Mutating a nanobody against a histidine kinase

The target is a histidine kinase from Actinomycetes, or possibly one domain of it, with the sequence: MTVSARSALPEVDGALSADLVTVVGNLVDNAFDAVGAGASPAWVEVEVTAEGGDVLVTVRDSGPGIEPALAREVFAQGYTTKAEHHGLGLALIHLVCTRRGGAVSVDGSTFTARLPRSTAPAVAR

The binder starts as this nanobody, with both chains numbered sequentially: QVQLQESGGGLVQAGGSLRLSCAASGSTFPIRVAGWYRQAPGKQREFVAISIITVTNYAGSVKGRFTISRDNAKNTVYLQMNSLEPEDTAVYYCNVYIRGGDYWGQGTQVTVSA

Predicted starting complex, target first:
């Protein structure tokens, strides 16, 4: 198992940093579960970057990935996490990202989470 | 089930060094992501350092003086604090992600005297 990471993480406040621990931790565990059922070589790659006012977390793995038809459904509350105890915290990741005004998505085996550095409630008007 | 034990705090003179430890027990899964935070009296808790796999990042006020590291065999996260200043006086907390949960240490006091 090869695990690699690269980062250009900007300065972050304590709340965002704690959210990053939660988001990255759950995405990495999800990736490990996905590759743990697969054949060699197994790998996980993590990238954390800044884009404008957002922190962007990308986690990819050598696992089978998510079928395009399921790409939205894997984040649905109650369906993906209720019966699985092995790192499918995708609903939690979705909640954390959307509370900050960000998002999470998947394309194949690549998960991308966007976490705004500023949490001003733009929709509260 | 998972427990964090923070240690290594105390009283030190300005210019001195301390190493904080945050040891996880009750799990066979490794720490993948961890952070250190601090809170001085009357202030908001602030970010100090984060470790994401092999990547680290620091608050500007501690960059060059503090180093976060991990020992996966001991499931322990460290914060090496060098060139301590009175402004570093605070309660320090570790935050770790271990399989399925986020955990916070109880806090350890660091006091830097002039």
């Amino acid at each position: 198992m090869t695990v690699s990471a690269r980062s250009a993480l900007p300065e972050v406040d304590g709340a965002l940093s704690a959210d990053l621990v939660t988001v990255v931790g759950n995405l990495v565990d999800n990736a490990f579960d996905a590759v743990g059922a697969g054949a060699s070589p197994a790998w996980v790659e993590v990238e954390v970057t800044a884009e404008g006012g957002d922190v962007l977390v990308t986690v990819r793995d050598s696992g089978p990935g998510i079928e395009p038809a399921l790409a939205r459904e894997v984040f649905a509350q109650g369906y993906t996490t209720k019966a699985e105890h092995h790192g499918l915290g995708l609903a939690l990741i979705h909640l954390v990202c959307t509370r900050r005004g960000g998002a999470v998505s998947v394309d194949g085996s690549t998960f991308t989470a966007r976490l705004p550095r500023s949490t001003a409630p733009a929709v509260a008007r | 089930q998972v427990q964090l034990q923070e240690s290594g705090g105390g009283l030190v003179q300005a210019g001195g060094s301390l190493r904080l430890s945050c040891a996880a027990s009750g799990s066979t899964f490794p720490i993948r992501v961890a952070g250190w935070y601090r809170q001085a009296p009357g202030k908001q808790r602030e970010f100090v350092a984060i470790s994401i796999i092999t990547v680290t990042n620091y608050a500007g006020s501690v960059k060059g003086r503090f180093t976060i590291s991990r020992d996966n065999a001991k499931n322990t996260v460290y914060l090496q604090m060098n060139s301590l200043e009175p402004e570093d006086t605070a309660v320090y907390y570790c935050n770790v992600y271990i399989r399925g949960g986020d955990y916070w240490g109880q806090g350890t006091q660091v006091t830097v005297s002039a």

All structures and binding effects described here are predicted by computation rather than measured in a laboratory.

T54A in the binder's CDR2 produces about the same predicted binding as the parent, meaning the best design so far. T54 only grazes target A5, and alanine makes no lasting contact, so the threonine seems to contribute little. The starting design remains the parent.

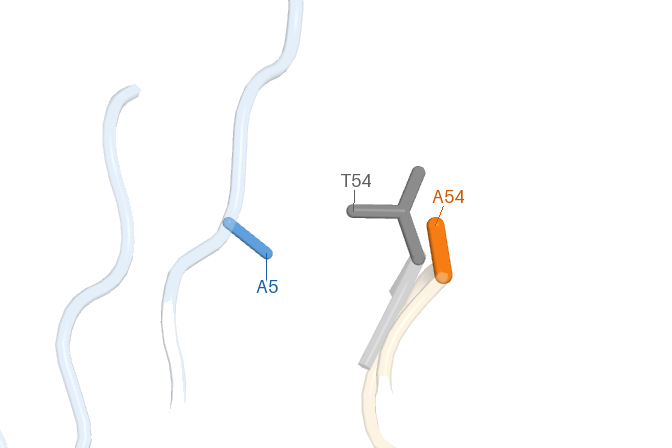
T54A beside target A5, with the old side chain in gray, the new one in orange and the target in blue. Throughout, dashed lines are the polar contacts of just the one model drawn; the text counts only contacts that most of the models share.

N57P in CDR2, together with D102E in CDR3, likely disfavors complex formation. Proline still lies against target L9 but cannot donate the hydrogen bond that asparagine makes to its backbone. The longer glutamate keeps a hydrogen bond to target T22 but no longer packs against it. Either mutation could be responsible, and both are discarded.

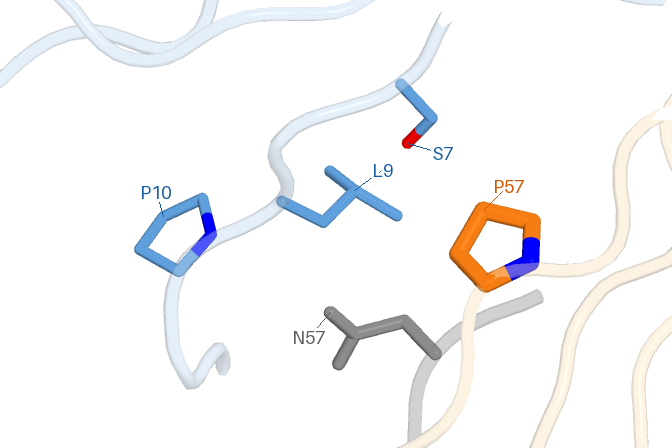
N57P with target S7, L9 and P10.

The model says that T56E, in CDR2, strengthens the interface. Neither threonine nor glutamate touches the target consistently. Elsewhere, binder R99 settles against target D29, while binder N57 loses its hydrogen bond to the target's L9 backbone. These shifts do not clearly explain the gain. The T56E variant becomes the parent.

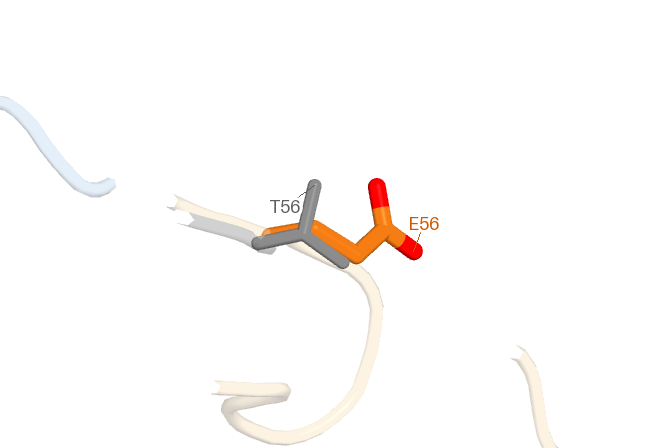
T56E, with no target residue near enough to draw.

With R32V in CDR1 and Y97N in CDR3, engagement with the target likely remains steady. Position 32 trades a salt bridge to target D29 and contact with F32 for contact with V28. Position 97 still meets target G25 but gives up packing and hydrogen bonds with N26 and D29. New links may compensate: a salt bridge from binder R99 to target D29, and a hydrogen bond from the binder's G100 backbone to target N26. The parent is retained.

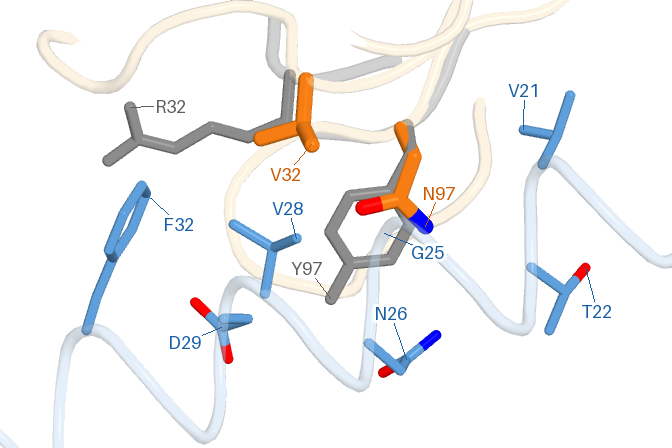
Y97N and R32V with target residues including G25, N26, V28, D29 and F32.

Upon V55G in CDR2 and R99K in CDR3, the complex is predicted to form far less readily. V55 lies across A5, R6 and S7 on a target strand, whereas glycine, with no side chain, hardly reaches A5. Lysine preserves arginine's salt bridge to target D33 and its contact with D29, and also touches H86. The lost valine packing is thus the more plausible cause, although the pair does not isolate it. Neither mutation is kept.

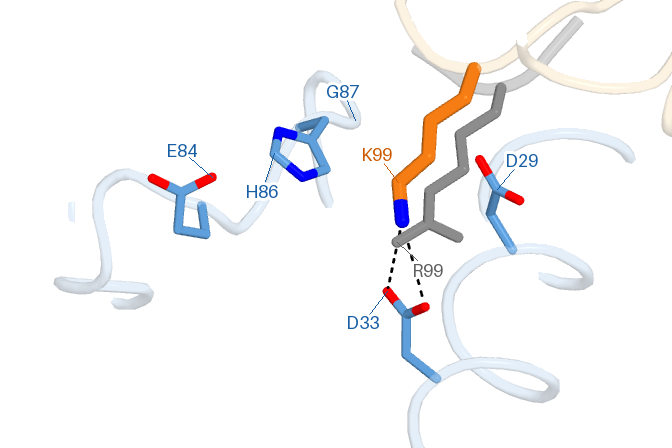
R99K with target D29, D33, E84, H86 and G87.

A59R in CDR2, when compared with the parent, produces roughly equivalent predicted binding. Arginine could in principle pair with the nearby target E11, but like alanine it only brushes that residue. Opposite charges near each other do not guarantee a salt bridge. The parent keeps A59.

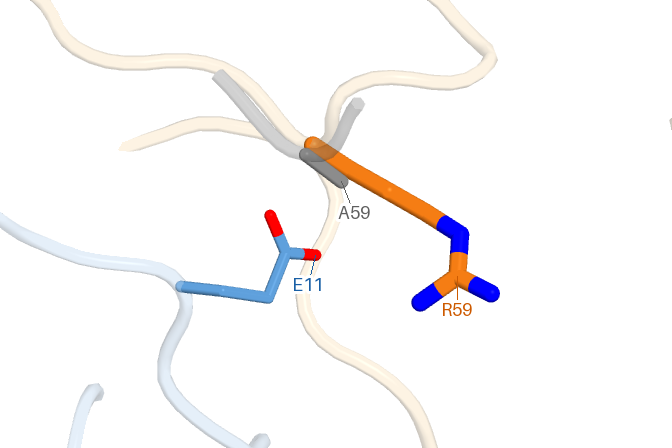
A59R beside target E11.

G35V in CDR1, combined with D102S in CDR3, likely hinders complex formation. G35 skims target V21, while valine meets S17, and binder I50 loses its own contact with V21. Serine gives up both the hydrogen bond and the packing that aspartate makes with target T22. Either disturbance along this helical surface might account for the decline, and the parent stands.

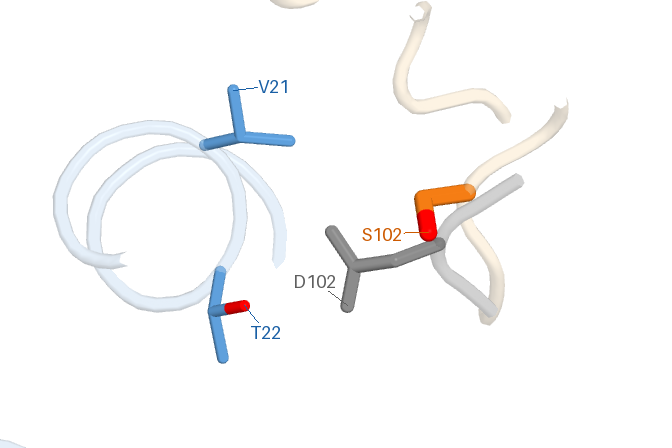
D102S with target V21 and T22.

According to the model, N57D in CDR2 with D102V in CDR3 strengthens the interface. Aspartate keeps asparagine's hydrogen bond to target S7 and its packing against L9, and adds a hydrogen bond to the L9 backbone. Binder F47 now touches that loop residue too. Valine cannot hydrogen bond to target T22 through its side chain but still rests against it, which suggests that nonpolar contact can suffice there. The credit cannot be divided, and both mutations join T56E in the parent.

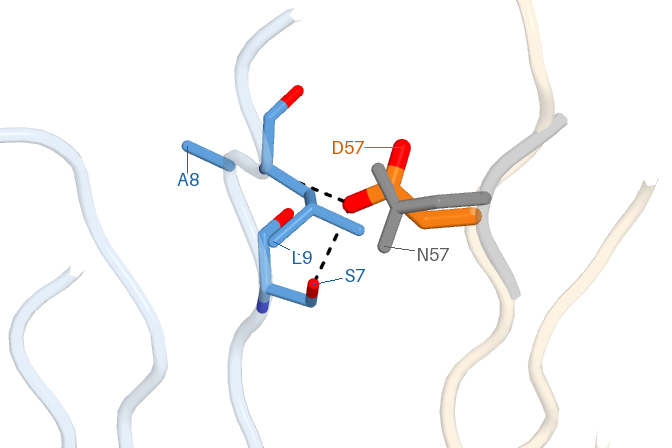
N57D with target S7, A8 and L9.

With Y97T and G100N, both in CDR3, the variant's engagement likely holds steady. The small threonine retains contact with target G25 but loses tyrosine's packing and hydrogen bonds at N26 and D29. Where G100 scarcely meets the target, asparagine hydrogen bonds to N26 and N30, lies against N26 and G89, and bonds to D29 through its backbone. One position appears to make up for the other. Neither mutation is carried forward.

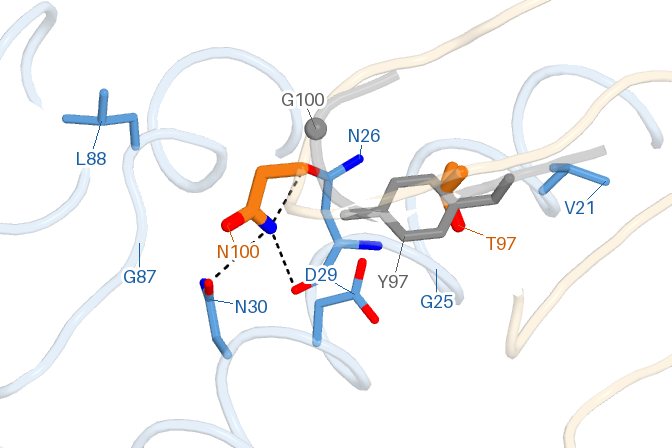
Y97T and G100N with target residues including G25, N26, D29 and N30.

Upon G101R in CDR3, the complex is expected to form more readily. Position 101 has no stable target contact before or after. Binder N95 gains packing against target V21, while binder Y37 loses hydrogen bonds to the backbone of target S17 and A18. Replacing a flexible glycine may alter the loop's preferred shape, but the contacts leave the gain unexplained. G101R enters the parent.

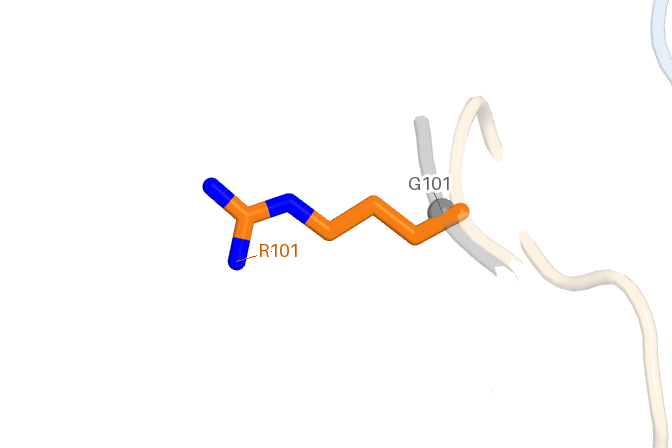
G101R, with no target residue within drawing range.

V55L in CDR2, set against this parent, produces much looser predicted binding. Valine contacts target A5 and R6, and leucine reaches S7 as well, so no lost contact explains the drop. Touching S7 is unlikely to be harmful in itself, since valine does so in earlier parents. The longer side chain may simply fit the strand poorly, and V55 stays.

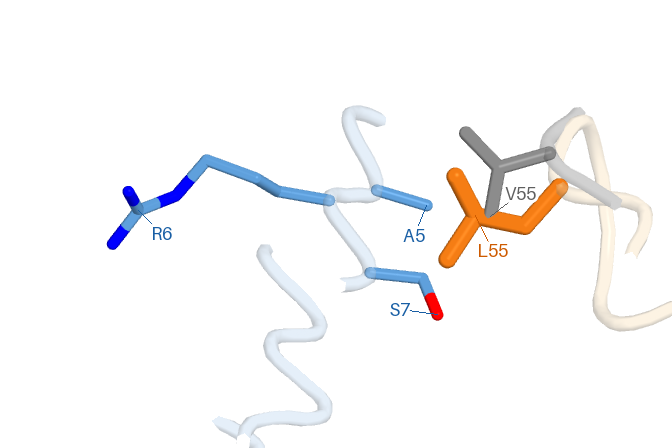
V55L with target A5, R6 and S7.

V33W in CDR1 likely disfavors complex formation strongly. Valine nestles against V21, V24 and G25 on the target's helical face. With tryptophan, the model cannot place the binder reliably, so no new contacts can be described. The large indole ring probably exceeds the space available, and the mutation is dropped.

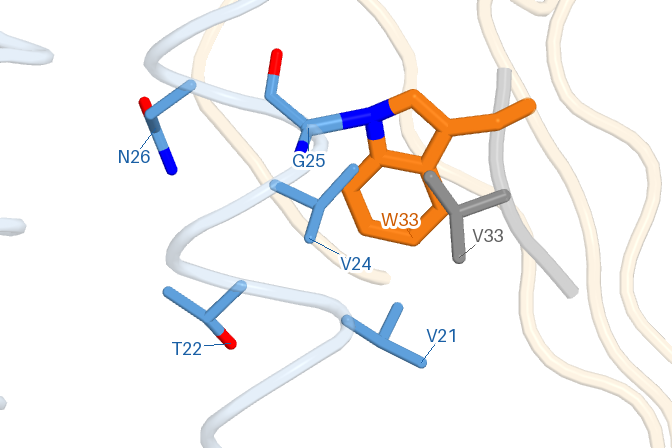
V33W with target V21, T22, V24, G25 and N26.

The model says that I50G, in CDR2, greatly weakens the interface. Isoleucine makes a hydrophobic contact with target V21, and the glycine variant has no dependable bound arrangement. Removing the side chain may leave a cavity or loosen the binder's backbone. The parent keeps I50.

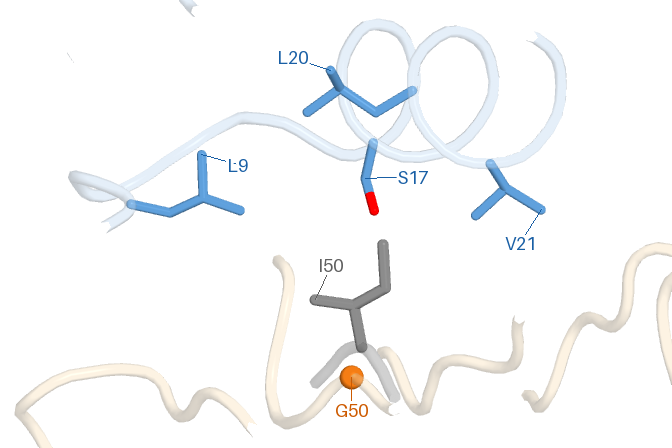
I50G with target L9, S17, L20 and V21.

With V55I in CDR2 and R99I in CDR3, engagement likely fades sharply. Like leucine, isoleucine at 55 contacts target A5, R6 and S7. At 99, the uncharged isoleucine forfeits the salt bridge to target D33 and only grazes D29. Binder N95 also loses contact with target V21. Extra bulk at 55 and lost charge at 99 are both plausible causes, and neither mutation is adopted.

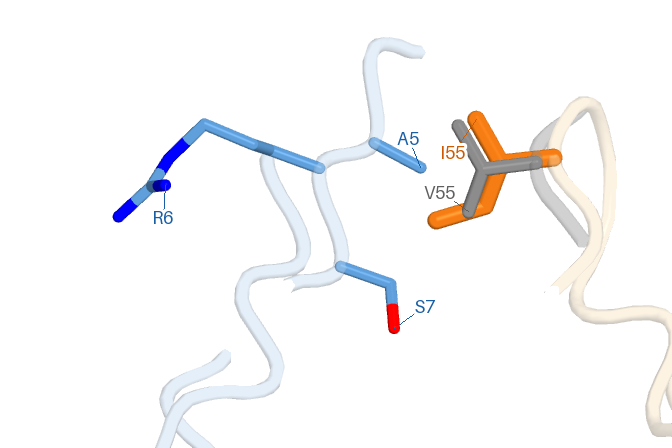
V55I with target A5, R6 and S7.

Upon D57Y in CDR2 and Y97S in CDR3, the complex is predicted to form much less readily. Tyrosine at 57 bonds to the backbone of target L9 and P10 but loses the hydrogen bond to S7. Nearby, binder F47 parts from target L9, binder V55 from target R6, and binder G60 loses its hydrogen bond to target E11. Serine at 97 touches target V21 and G25 but not N26 or D29. Small residues at 97 are tolerated in other pairs, which points tentatively to the ring at 57. The parent is unchanged.

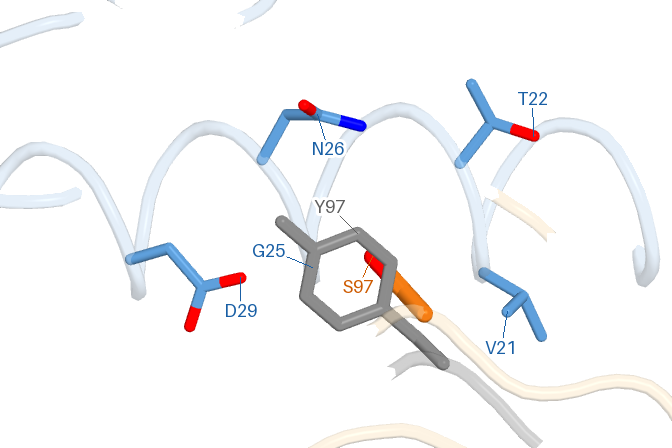
Y97S with target V21, T22, G25, N26 and D29.

D57W alone, compared with the parent, produces far looser predicted binding. Tryptophan lies against target S7 and L9 but makes neither of aspartate's hydrogen bonds to them. This supports the inference that this part of CDR2 needs a compact polar group more than a broad aromatic surface. D57 is retained.

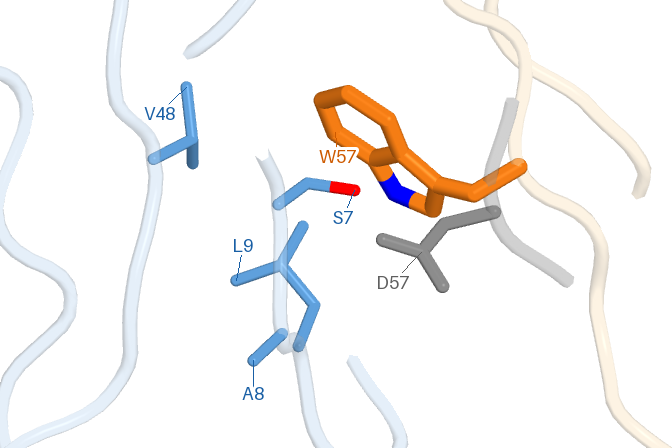
D57W with target S7, A8, L9 and V48.

The best design overall carries T56E, N57D, G101R and D102V, and is predicted to bind far better than the starting nanobody, through a confidently modelled interface. Its sequence is: QVQLQESGGGLVQAGGSLRLSCAASGSTFPIRVAGWYRQAPGKQREFVAISIITVEDYAGSVKGRFTISRDNAKNTVYLQMNSLEPEDTAVYYCNVYIRGRVYWGQGTQVTVSA

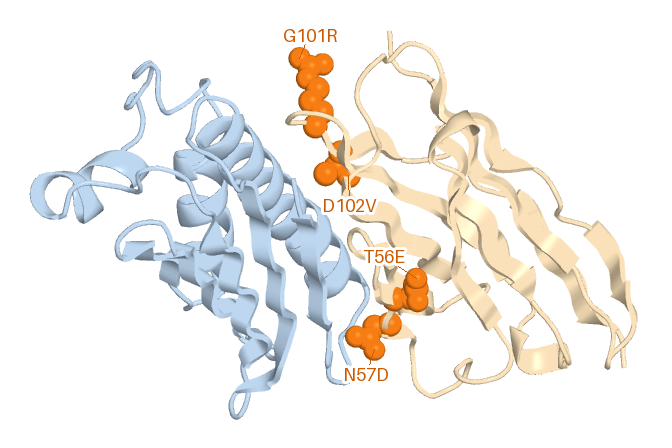
The final complex, with the target in pale blue, the binder in pale orange and the mutated side chains as orange spheres.

For this target, the predictions favor a closely fitted hydrophobic center, with binder V33 and I50 against the helical surface around target V21, and binder V55 against the strand at target A5 and R6. Binder Y37, F47, I52 and I53 add packing, though no variant tests them. Position 57 appears best served by a short polar side chain, such as aspartate, that hydrogen bonds to target S7 and the L9 backbone.

In CDR3, the predictions are consistent with a positive charge at 99 facing target D33, valine at 102 against target T22, and polar contact with target N26 from either Y97 or position 100. They also favor glutamate at 56 and arginine at 101, although neither holds a steady contact. They argue against tryptophan at 33 or 57, glycine at 50 and leucine at 55. Less certainly, because the evidence comes from paired mutations, they discourage glycine or isoleucine at 55, proline or tyrosine at 57, and valine at 35 combined with serine at 102.